Biochemist: The site has a striking arginine on one of its helices. What protein is this, and what binds there in the design?

Structural biologist: The target is a DUF4440 domain-containing protein from Halioglobus sp., possibly just one domain of it, and the binder is an antibody Fv. All structures and outcomes here are computational predictions, not measurements.

Biochemist: The target sequence is MDQSHHKVLESQERELVSPDSRKNRSRIAELLADNFEEYGSSGKVFRKSDVLASLGSSVNYSLTDFSFRDIAKGITLVKYRSQTEGQVALRSSIWVQSEGNWRLLHHQATVVPHAT

The starting antibody is VH: EVHLLESGGNLVQPGGSLRLSCAASGFTFSDYTMSWVRQAPGKGLEWVSGVTSTGNYTDYADAVKGRFTITRDNSKNTLYLQMNSLRAEDTAIYYCAKSVGPSEPFAFGSWGQGTLVTVSS VL: DIQMTQSPSSLSASVGDRVTITCQASQDVNKYLAWYQQKPGKAPELRIYDASKLHTGVPSRFSGSGSGTDFTFTISSLQPEDIATYYCQQDNTFPITFGPGTKVDIK

The predicted pose of the binder on its target:
Amino acid sequence: MDQSHHKVLESQERELVSPDSRKNRSRIAELLADNFEEYGSSGKVFRKSDVLASLGSSVNYSLTDFSFRDIAKGITLVKYRSQTEGQVALRSSIWVQSEGNWRLLHHQATVVPHAT
Amino acid sequence: EVHLLESGGNLVQPGGSLRLSCAASGFTFSDYTMSWVRQAPGKGLEWVSGVTSTGNYTDYADAVKGRFTITRDNSKNTLYLQMNSLRAEDTAIYYCAKSVGPSEPFAFGSWGQGTLVTVSS
Amino acid sequence: DIQMTQSPSSLSASVGDRVTITCQASQDVNKYLAWYQQKPGKAPELRIYDASKLHTGVPSRFSGSGSGTDFTFTISSLQPEDIATYYCQQDNTFPITFGPGTKVDIK
Repeated sequence: MDQSHHKVLESQERELVSPDSRKNRSRIAELLADNFEEYGSSGKVFRKSDVLASLGSSVNYSLTDFSFRDIAKGITLVKYRSQTEGQVALRSSIWVQSEGNWRLLHHQATVVPHAT
Repeated sequence: EVHLLESGGNLVQPGGSLRLSCAASGFTFSDYTMSWVRQAPGKGLEWVSGVTSTGNYTDYADAVKGRFTITRDNSKNTLYLQMNSLRAEDTAIYYCAKSVGPSEPFAFGSWGQGTLVTVSS
Repeated sequence: DIQMTQSPSSLSASVGDRVTITCQASQDVNKYLAWYQQKPGKAPELRIYDASKLHTGVPSRFSGSGSGTDFTFTISSLQPEDIATYYCQQDNTFPITFGPGTKVDIK
């Protein structure tokens, strides 16, 4: 019914990985919950300060196959596929609305194994 | 009521080693970037080293690279600085500093009282 | 490394005066600049971060402005308890660097 926030959330996912958008530290900090946590594709755990310390990264991502599930009012699960030159990952994110703004609470990447 | 308490400052000879500790309370330690900042007697402030909340990223001032190692133990709410190959110019008060918040990792909102390191023959 | 400079190195002013301190960075630091107050024998205390944001509990007579390479710290009406040395610090780029300080005294 109300799907306007799905477009906002897809745009915000794209902002978080965009090299141009990552030049704005204050904006990236607004997109993350203070207790944000990520289980990265390397198996490492990253938190908000790790993201803000790494904003100079230039990895190019292609994001496709977005889907959305509104779990509850102000809580949305976002899923998509990412591709870099040598890696494909399935990704899930939990976004929470606080004070009128959507903030990323949790992100997880699962690497799709290479065919051998 | 953020509280930071440094310890381990002492008088040492050149070439010696010290380990500084900073006990933290009154905030969720694992959410914040932590730093060491020093001040030589009568001089200005010098950032020494910092570590992100998870420990995944560290960096050092050029003057201490290869000699000092910053670590944190989030289970003990403690920040450490291992100082090796100490020199006279390392003589300073060493402060433990907490970032303002998770969104401001490189600005220092809370400071300890400092611990004095004197490197002298 | 980004070098920070401050002007003036020291000043004396009367209670109630407007005091202005400037800070320059050798490279663009965006708005990521902080100001600290250090009273004699005490640890530094944050006053301003992100160029213009007051830290929690800081009196409204303190303010900051600027972006890029040129920054200003202002005390709108100097009080006796504001006697201190003031440091700027860029928080944009490792290694983190401080200015040399500005000593503020009362006449």

With each chain numbered sequentially, H: and L: marking heavy and light, and target residues unprefixed, how do they meet?

Structural biologist: That arginine, R25, forms salt bridges with L:D50 and L:D91. CDR-H2 hydrogen-bonds to S49 and D50, while CDR-H3 lies against D34, K48, L52 and A53. Each step is compared with the incumbent, the best design so far.

Biochemist: What does H:Y57M do in CDR-H2?

Structural biologist: Computed binding goes down sharply. The tyrosine rests on D50, A53 and S54, whereas methionine yields no reliable pose. A flexible chain probably cannot replace a flat ring on this helix.

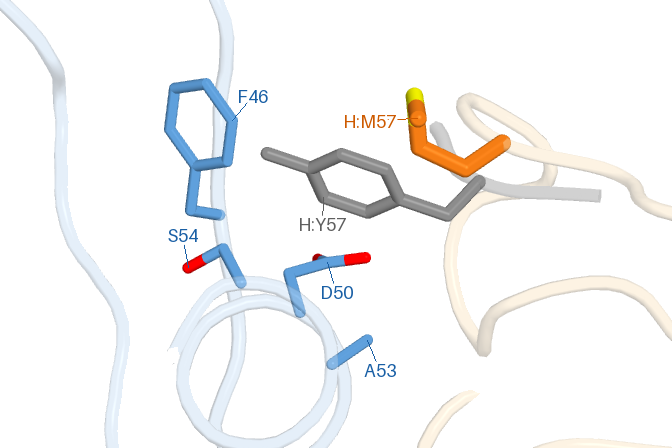
H:Y57M overlaid on the earlier pose near F46, D50, A53 and S54, with the old side chain gray, the new one orange and target residues blue. Only one of the repeated predictions is pictured each time, with dashes for its possible hydrogen bonds; a bond that most other predictions lack is treated as absent in the text.

Biochemist: And H:N56M, next door?

Structural biologist: It is predicted to impair binding severely. The asparagine hydrogen-bonds to the V45 backbone and touches F46. Methionine may be too long here, but the variant cannot be placed with confidence.

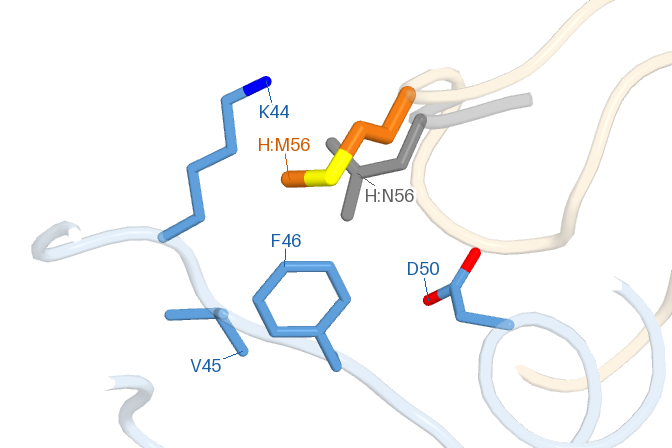
H:N56M overlaid on the earlier pose, beside K44, V45, F46 and D50.

Biochemist: What about H:S53N+H:S103T, one in CDR-H2 and one in CDR-H3?

Structural biologist: The pair is predicted to destabilize the complex greatly. The serines hydrogen-bond to S49 and K48 respectively, and no dependable pose emerges without them. Added bulk could disturb either bond, so neither swap can be singled out.

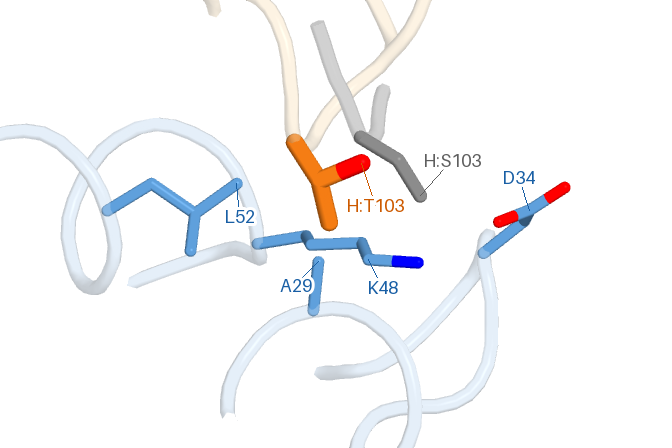
H:S103T superposed on the earlier pose, with A29, D34, K48 and L52.

Biochemist: How does L:F94W fare in CDR-L3?

Structural biologist: It is expected to enhance affinity and becomes the incumbent. Neither ring touches the target consistently at this stage, so the contacts do not explain the gain.

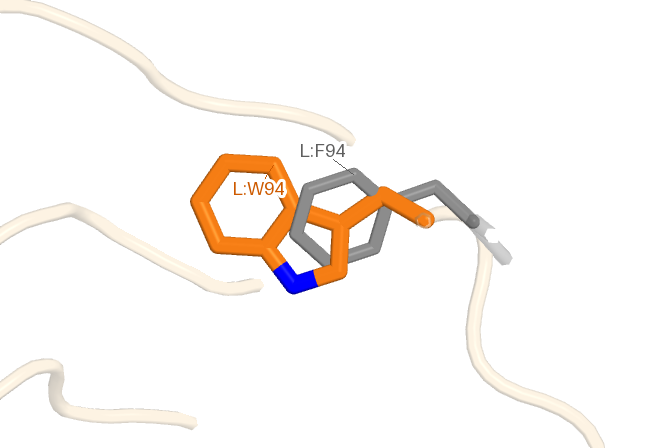
L:F94W, with no target residue near enough to draw.

Biochemist: Suppose CDR-H2 takes a charge, with H:S53E.

Structural biologist: Computed binding hardly moves, and the incumbent stays. Glutamate keeps the bonds to S49, reaches the K48 backbone and pairs with R47. However, H:S30 loses its backbone bond to R47 and L:D91 its salt bridge to R25, which may cancel the benefit.

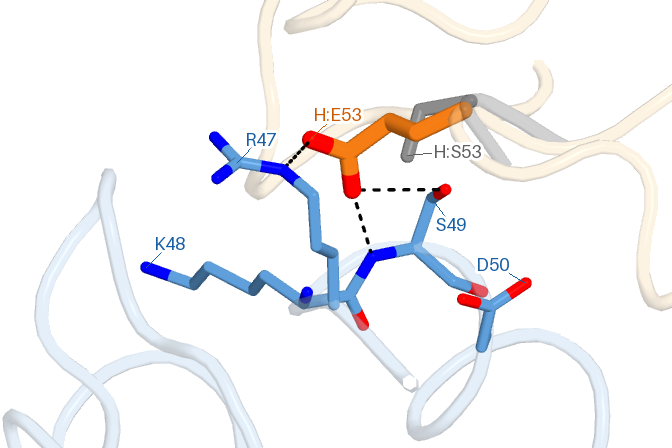
H:S53E among R47, K48, S49 and D50.

Biochemist: What happens with H:S30A in CDR-H1?

Structural biologist: Predicted affinity is about the same, so the serine stays. Its backbone hydrogen bond to R47 gives way to a glancing contact, suggesting that this bond contributes little.

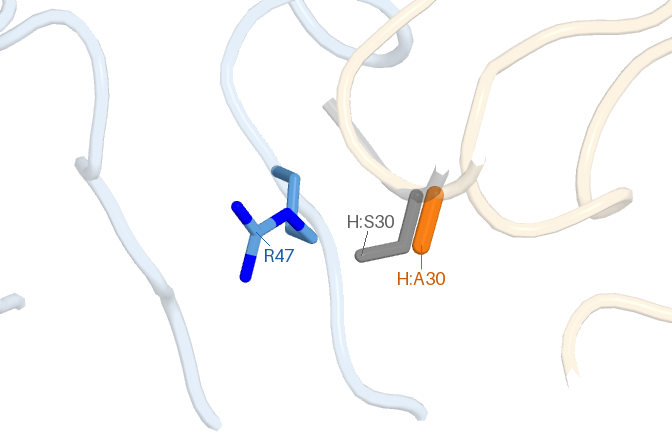
H:S30A next to R47.

Biochemist: And H:P105F in CDR-H3?

Structural biologist: That is expected to reduce affinity greatly. Proline sits against L52, and phenylalanine spreads onto K48 and S49 as well. But the pose shifts, costing H:S53 its backbone bond to S49, H:S103 its bond to K48 and H:P102 its contact with D34. The larger ring seems to displace its neighbours.

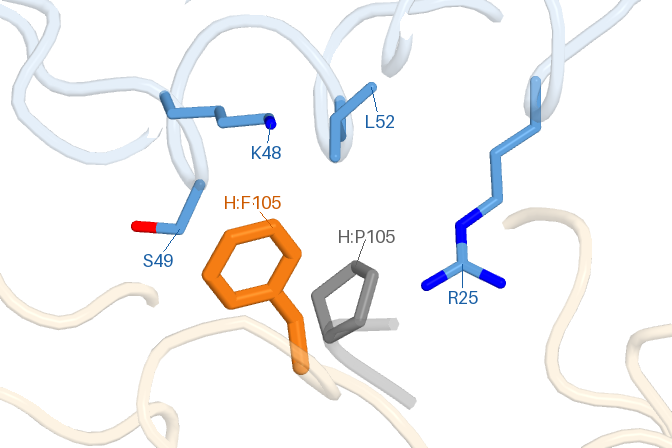
H:P105F with R25, K48, S49 and L52.

Biochemist: What of H:T52S+L:Y32R, in CDR-H2 and CDR-L1?

Structural biologist: Computed binding drops steeply. H:T52 lies against S49 and bonds to D50, while L:Y32 leans on R25 and bonds to it and S26. The variant has no trustworthy pose. An arginine facing R25 could be repelled, though the lost threonine methyl may matter too.

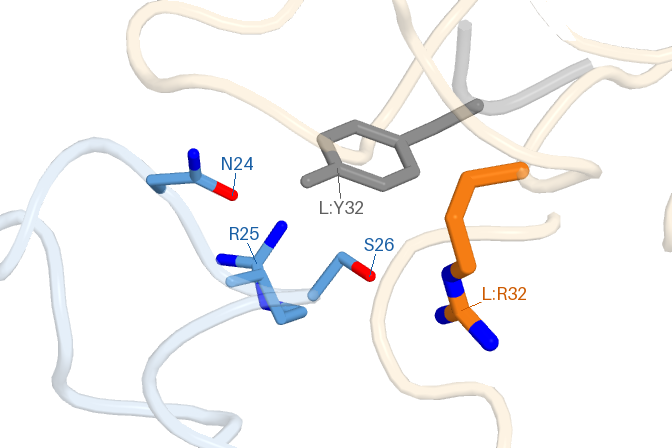
L:Y32R near N24, R25 and S26.

Biochemist: Back in CDR-H1, how about H:T33H?

Structural biologist: The swap is predicted to destabilize the complex badly. Threonine only grazes S49, yet histidine leaves the pose uncertain. Perhaps a ring does not fit there or unsettles the adjacent loops.

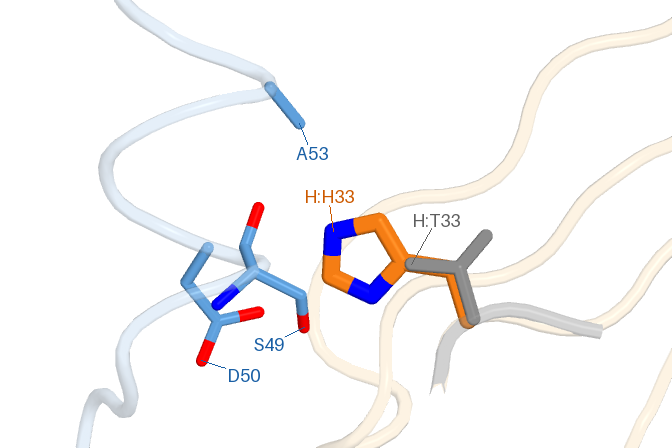
H:T33H overlaid on the earlier pose, near S49, D50 and A53.

Biochemist: And H:S30N in the same loop?

Structural biologist: Computed binding is essentially unchanged, and the incumbent stands. Asparagine keeps the bond to R47, which uses the antibody's backbone and so need not depend on the side chain.

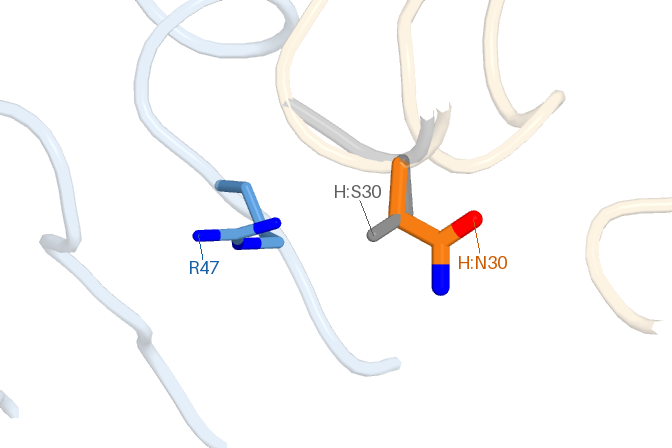
H:S30N alongside R47.

Biochemist: What does L:N92Y do in CDR-L3?

Structural biologist: Expected affinity stays about level, so it is not kept. Asparagine only brushes R25, while tyrosine bonds to it through its own backbone. The ring itself appears to add little.

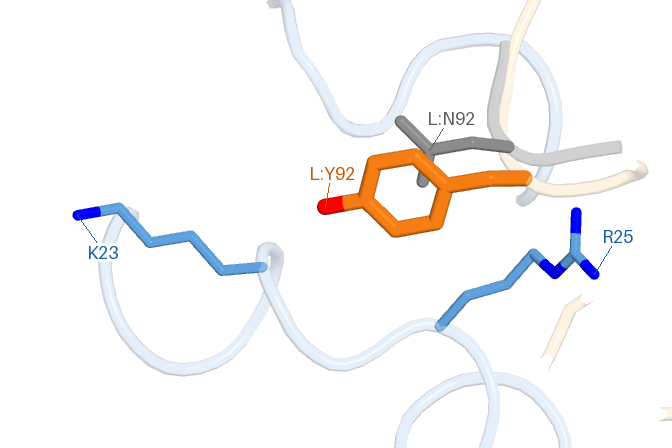
L:N92Y beside K23 and R25.

Biochemist: What about L:Y32S in CDR-L1?

Structural biologist: Computed binding goes up, giving a new incumbent. Serine gives up the tyrosine's packing on R25 and its bonds to S26, but still hydrogen-bonds to R25. Meanwhile H:S103 gains a backbone bond to R25 and a bond to D34, and H:Y57 settles against A53. Removing the ring may let CDR-H3 approach the arginine.

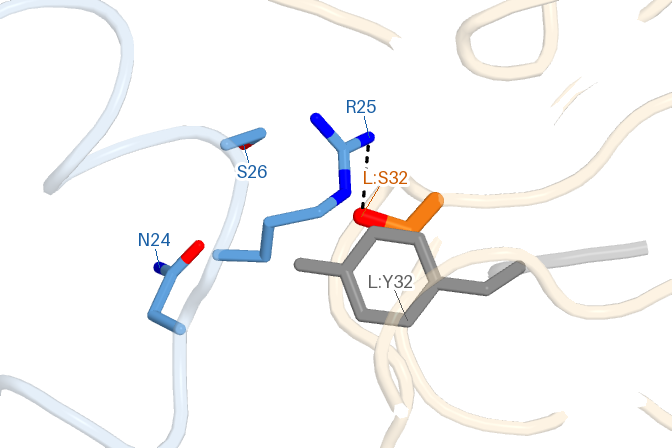
L:Y32S with N24, R25 and S26.

Biochemist: How does H:Y57W+H:P102I fare, across CDR-H2 and CDR-H3?

Structural biologist: Together they are predicted to impair binding and are set aside. Tryptophan keeps D50, A53 and S54 but misses F46, which the tyrosine reaches in this incumbent. Isoleucine touches D34 and K48 as proline does, and H:F106 loses L52. Either larger residue might spoil the fit.

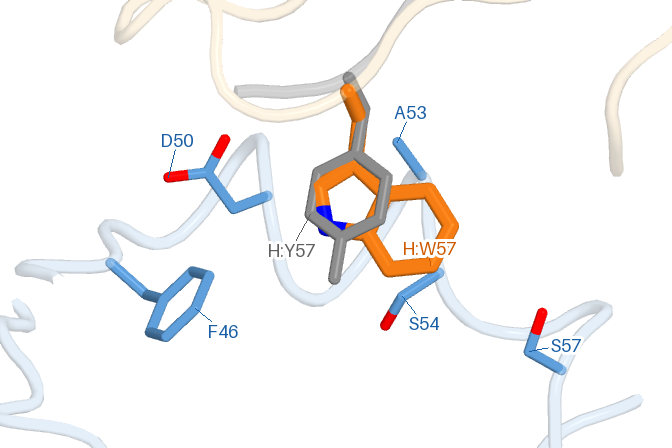
H:Y57W against F46, D50, A53, S54 and S57.

Biochemist: And H:S30D+H:S103Y?

Structural biologist: Computed binding goes down, so the incumbent holds. Aspartate loses the serine's faint touch on R47, and tyrosine merely packs on D34 and K48, where H:S103 hydrogen-bonds to both and to R25. H:E104 gains a salt bridge to R25, but H:D31 loses one to R47, and CDR-H2 loses bonds to S49 and D50. Given the earlier tolerance at H:S30, I suspect the tyrosine, though nothing isolates it.

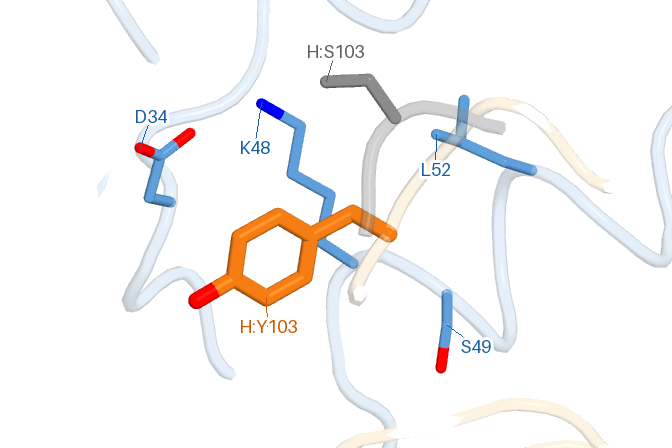
H:S103Y with D34, K48, S49 and L52, the old binder overlaid on the new pose.

Biochemist: What happens with H:N56I in CDR-H2?

Structural biologist: Predicted binding is much the same, and asparagine stays. Isoleucine drops the hydrogen bonds to the V45 backbone and D50 but still packs on F46 and D50. Those bonds look dispensable, so methionine's trouble may be its shape, although that swap comes in an earlier design.

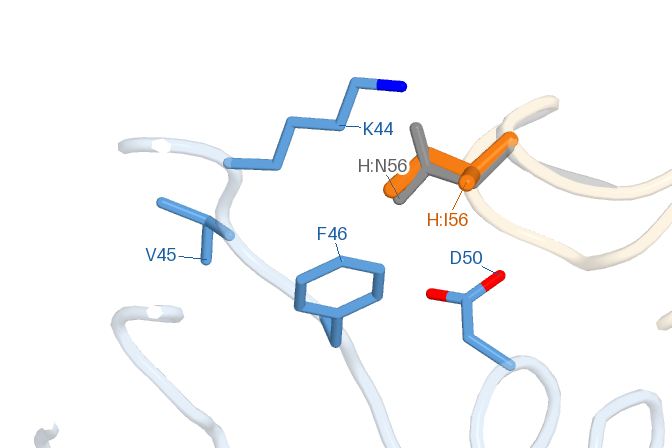
H:N56I near K44, V45, F46 and D50.

Biochemist: What about H:P102A+L:N30H, in CDR-H3 and CDR-L1?

Structural biologist: This pair is predicted to improve binding and becomes the incumbent. Alanine keeps the contact with D34 but leaves K48, and histidine packs on N24 without the asparagine's hydrogen bond. Those losses do not explain the gain, and neither swap can take the credit alone.

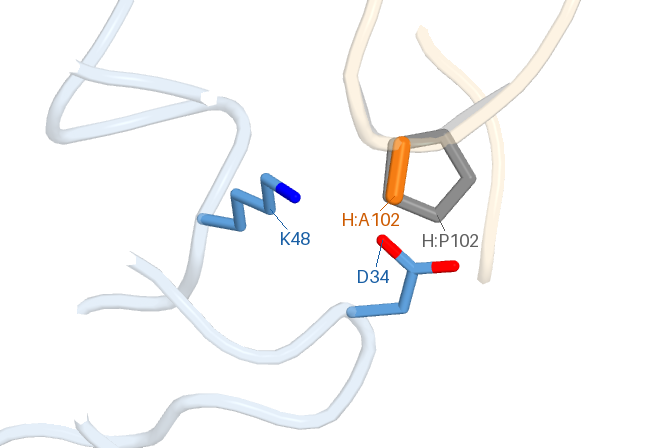
H:P102A beside D34 and K48.

Biochemist: Which design comes out best overall?

Structural biologist: The one carrying L:F94W+L:Y32S+H:P102A+L:N30H. Its computed binding is far above that of the start, with a confidently modelled interface in which L:W94 now touches A53. Its sequence is VH: EVHLLESGGNLVQPGGSLRLSCAASGFTFSDYTMSWVRQAPGKGLEWVSGVTSTGNYTDYADAVKGRFTITRDNSKNTLYLQMNSLRAEDTAIYYCAKSVGASEPFAFGSWGQGTLVTVSS VL: DIQMTQSPSSLSASVGDRVTITCQASQDVHKSLAWYQQKPGKAPELRIYDASKLHTGVPSRFSGSGSGTDFTFTISSLQPEDIATYYCQQDNTWPITFGPGTKVDIK

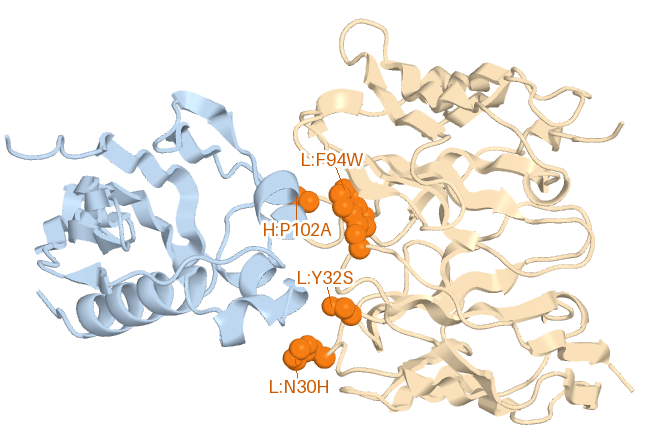
The whole final complex, with the target pale blue, the binder pale orange and side chains that differ from the start as orange spheres.

Biochemist: So what does this target want from a binder?

Structural biologist: The predictions favor surrounding R25 with the carboxylates of L:D50 and L:D91, the ring of H:F106 and a small polar residue at L:32. Around S49 and D50 they retain the hydroxyls of H:T52, H:S53 and H:T54, with tyrosine at H:57 lying over F46, A53 and S54. CDR-H3 does best with compact residues: alanine at H:102 by D34, serine at H:103 bonding to K48, and proline at H:105 on L52. Tryptophan is preferred at L:94, while H:30, H:53, H:56 and L:92 tolerate some substitutions without gain.

They disfavor methionine at H:56 or H:57, histidine at H:33 and phenylalanine at H:105. Arginine at L:32 and larger residues at H:102 or H:103 are also suspect, though seen only in paired swaps. Extra contacts offer little when they displace the hydrogen bonds and salt bridges already there.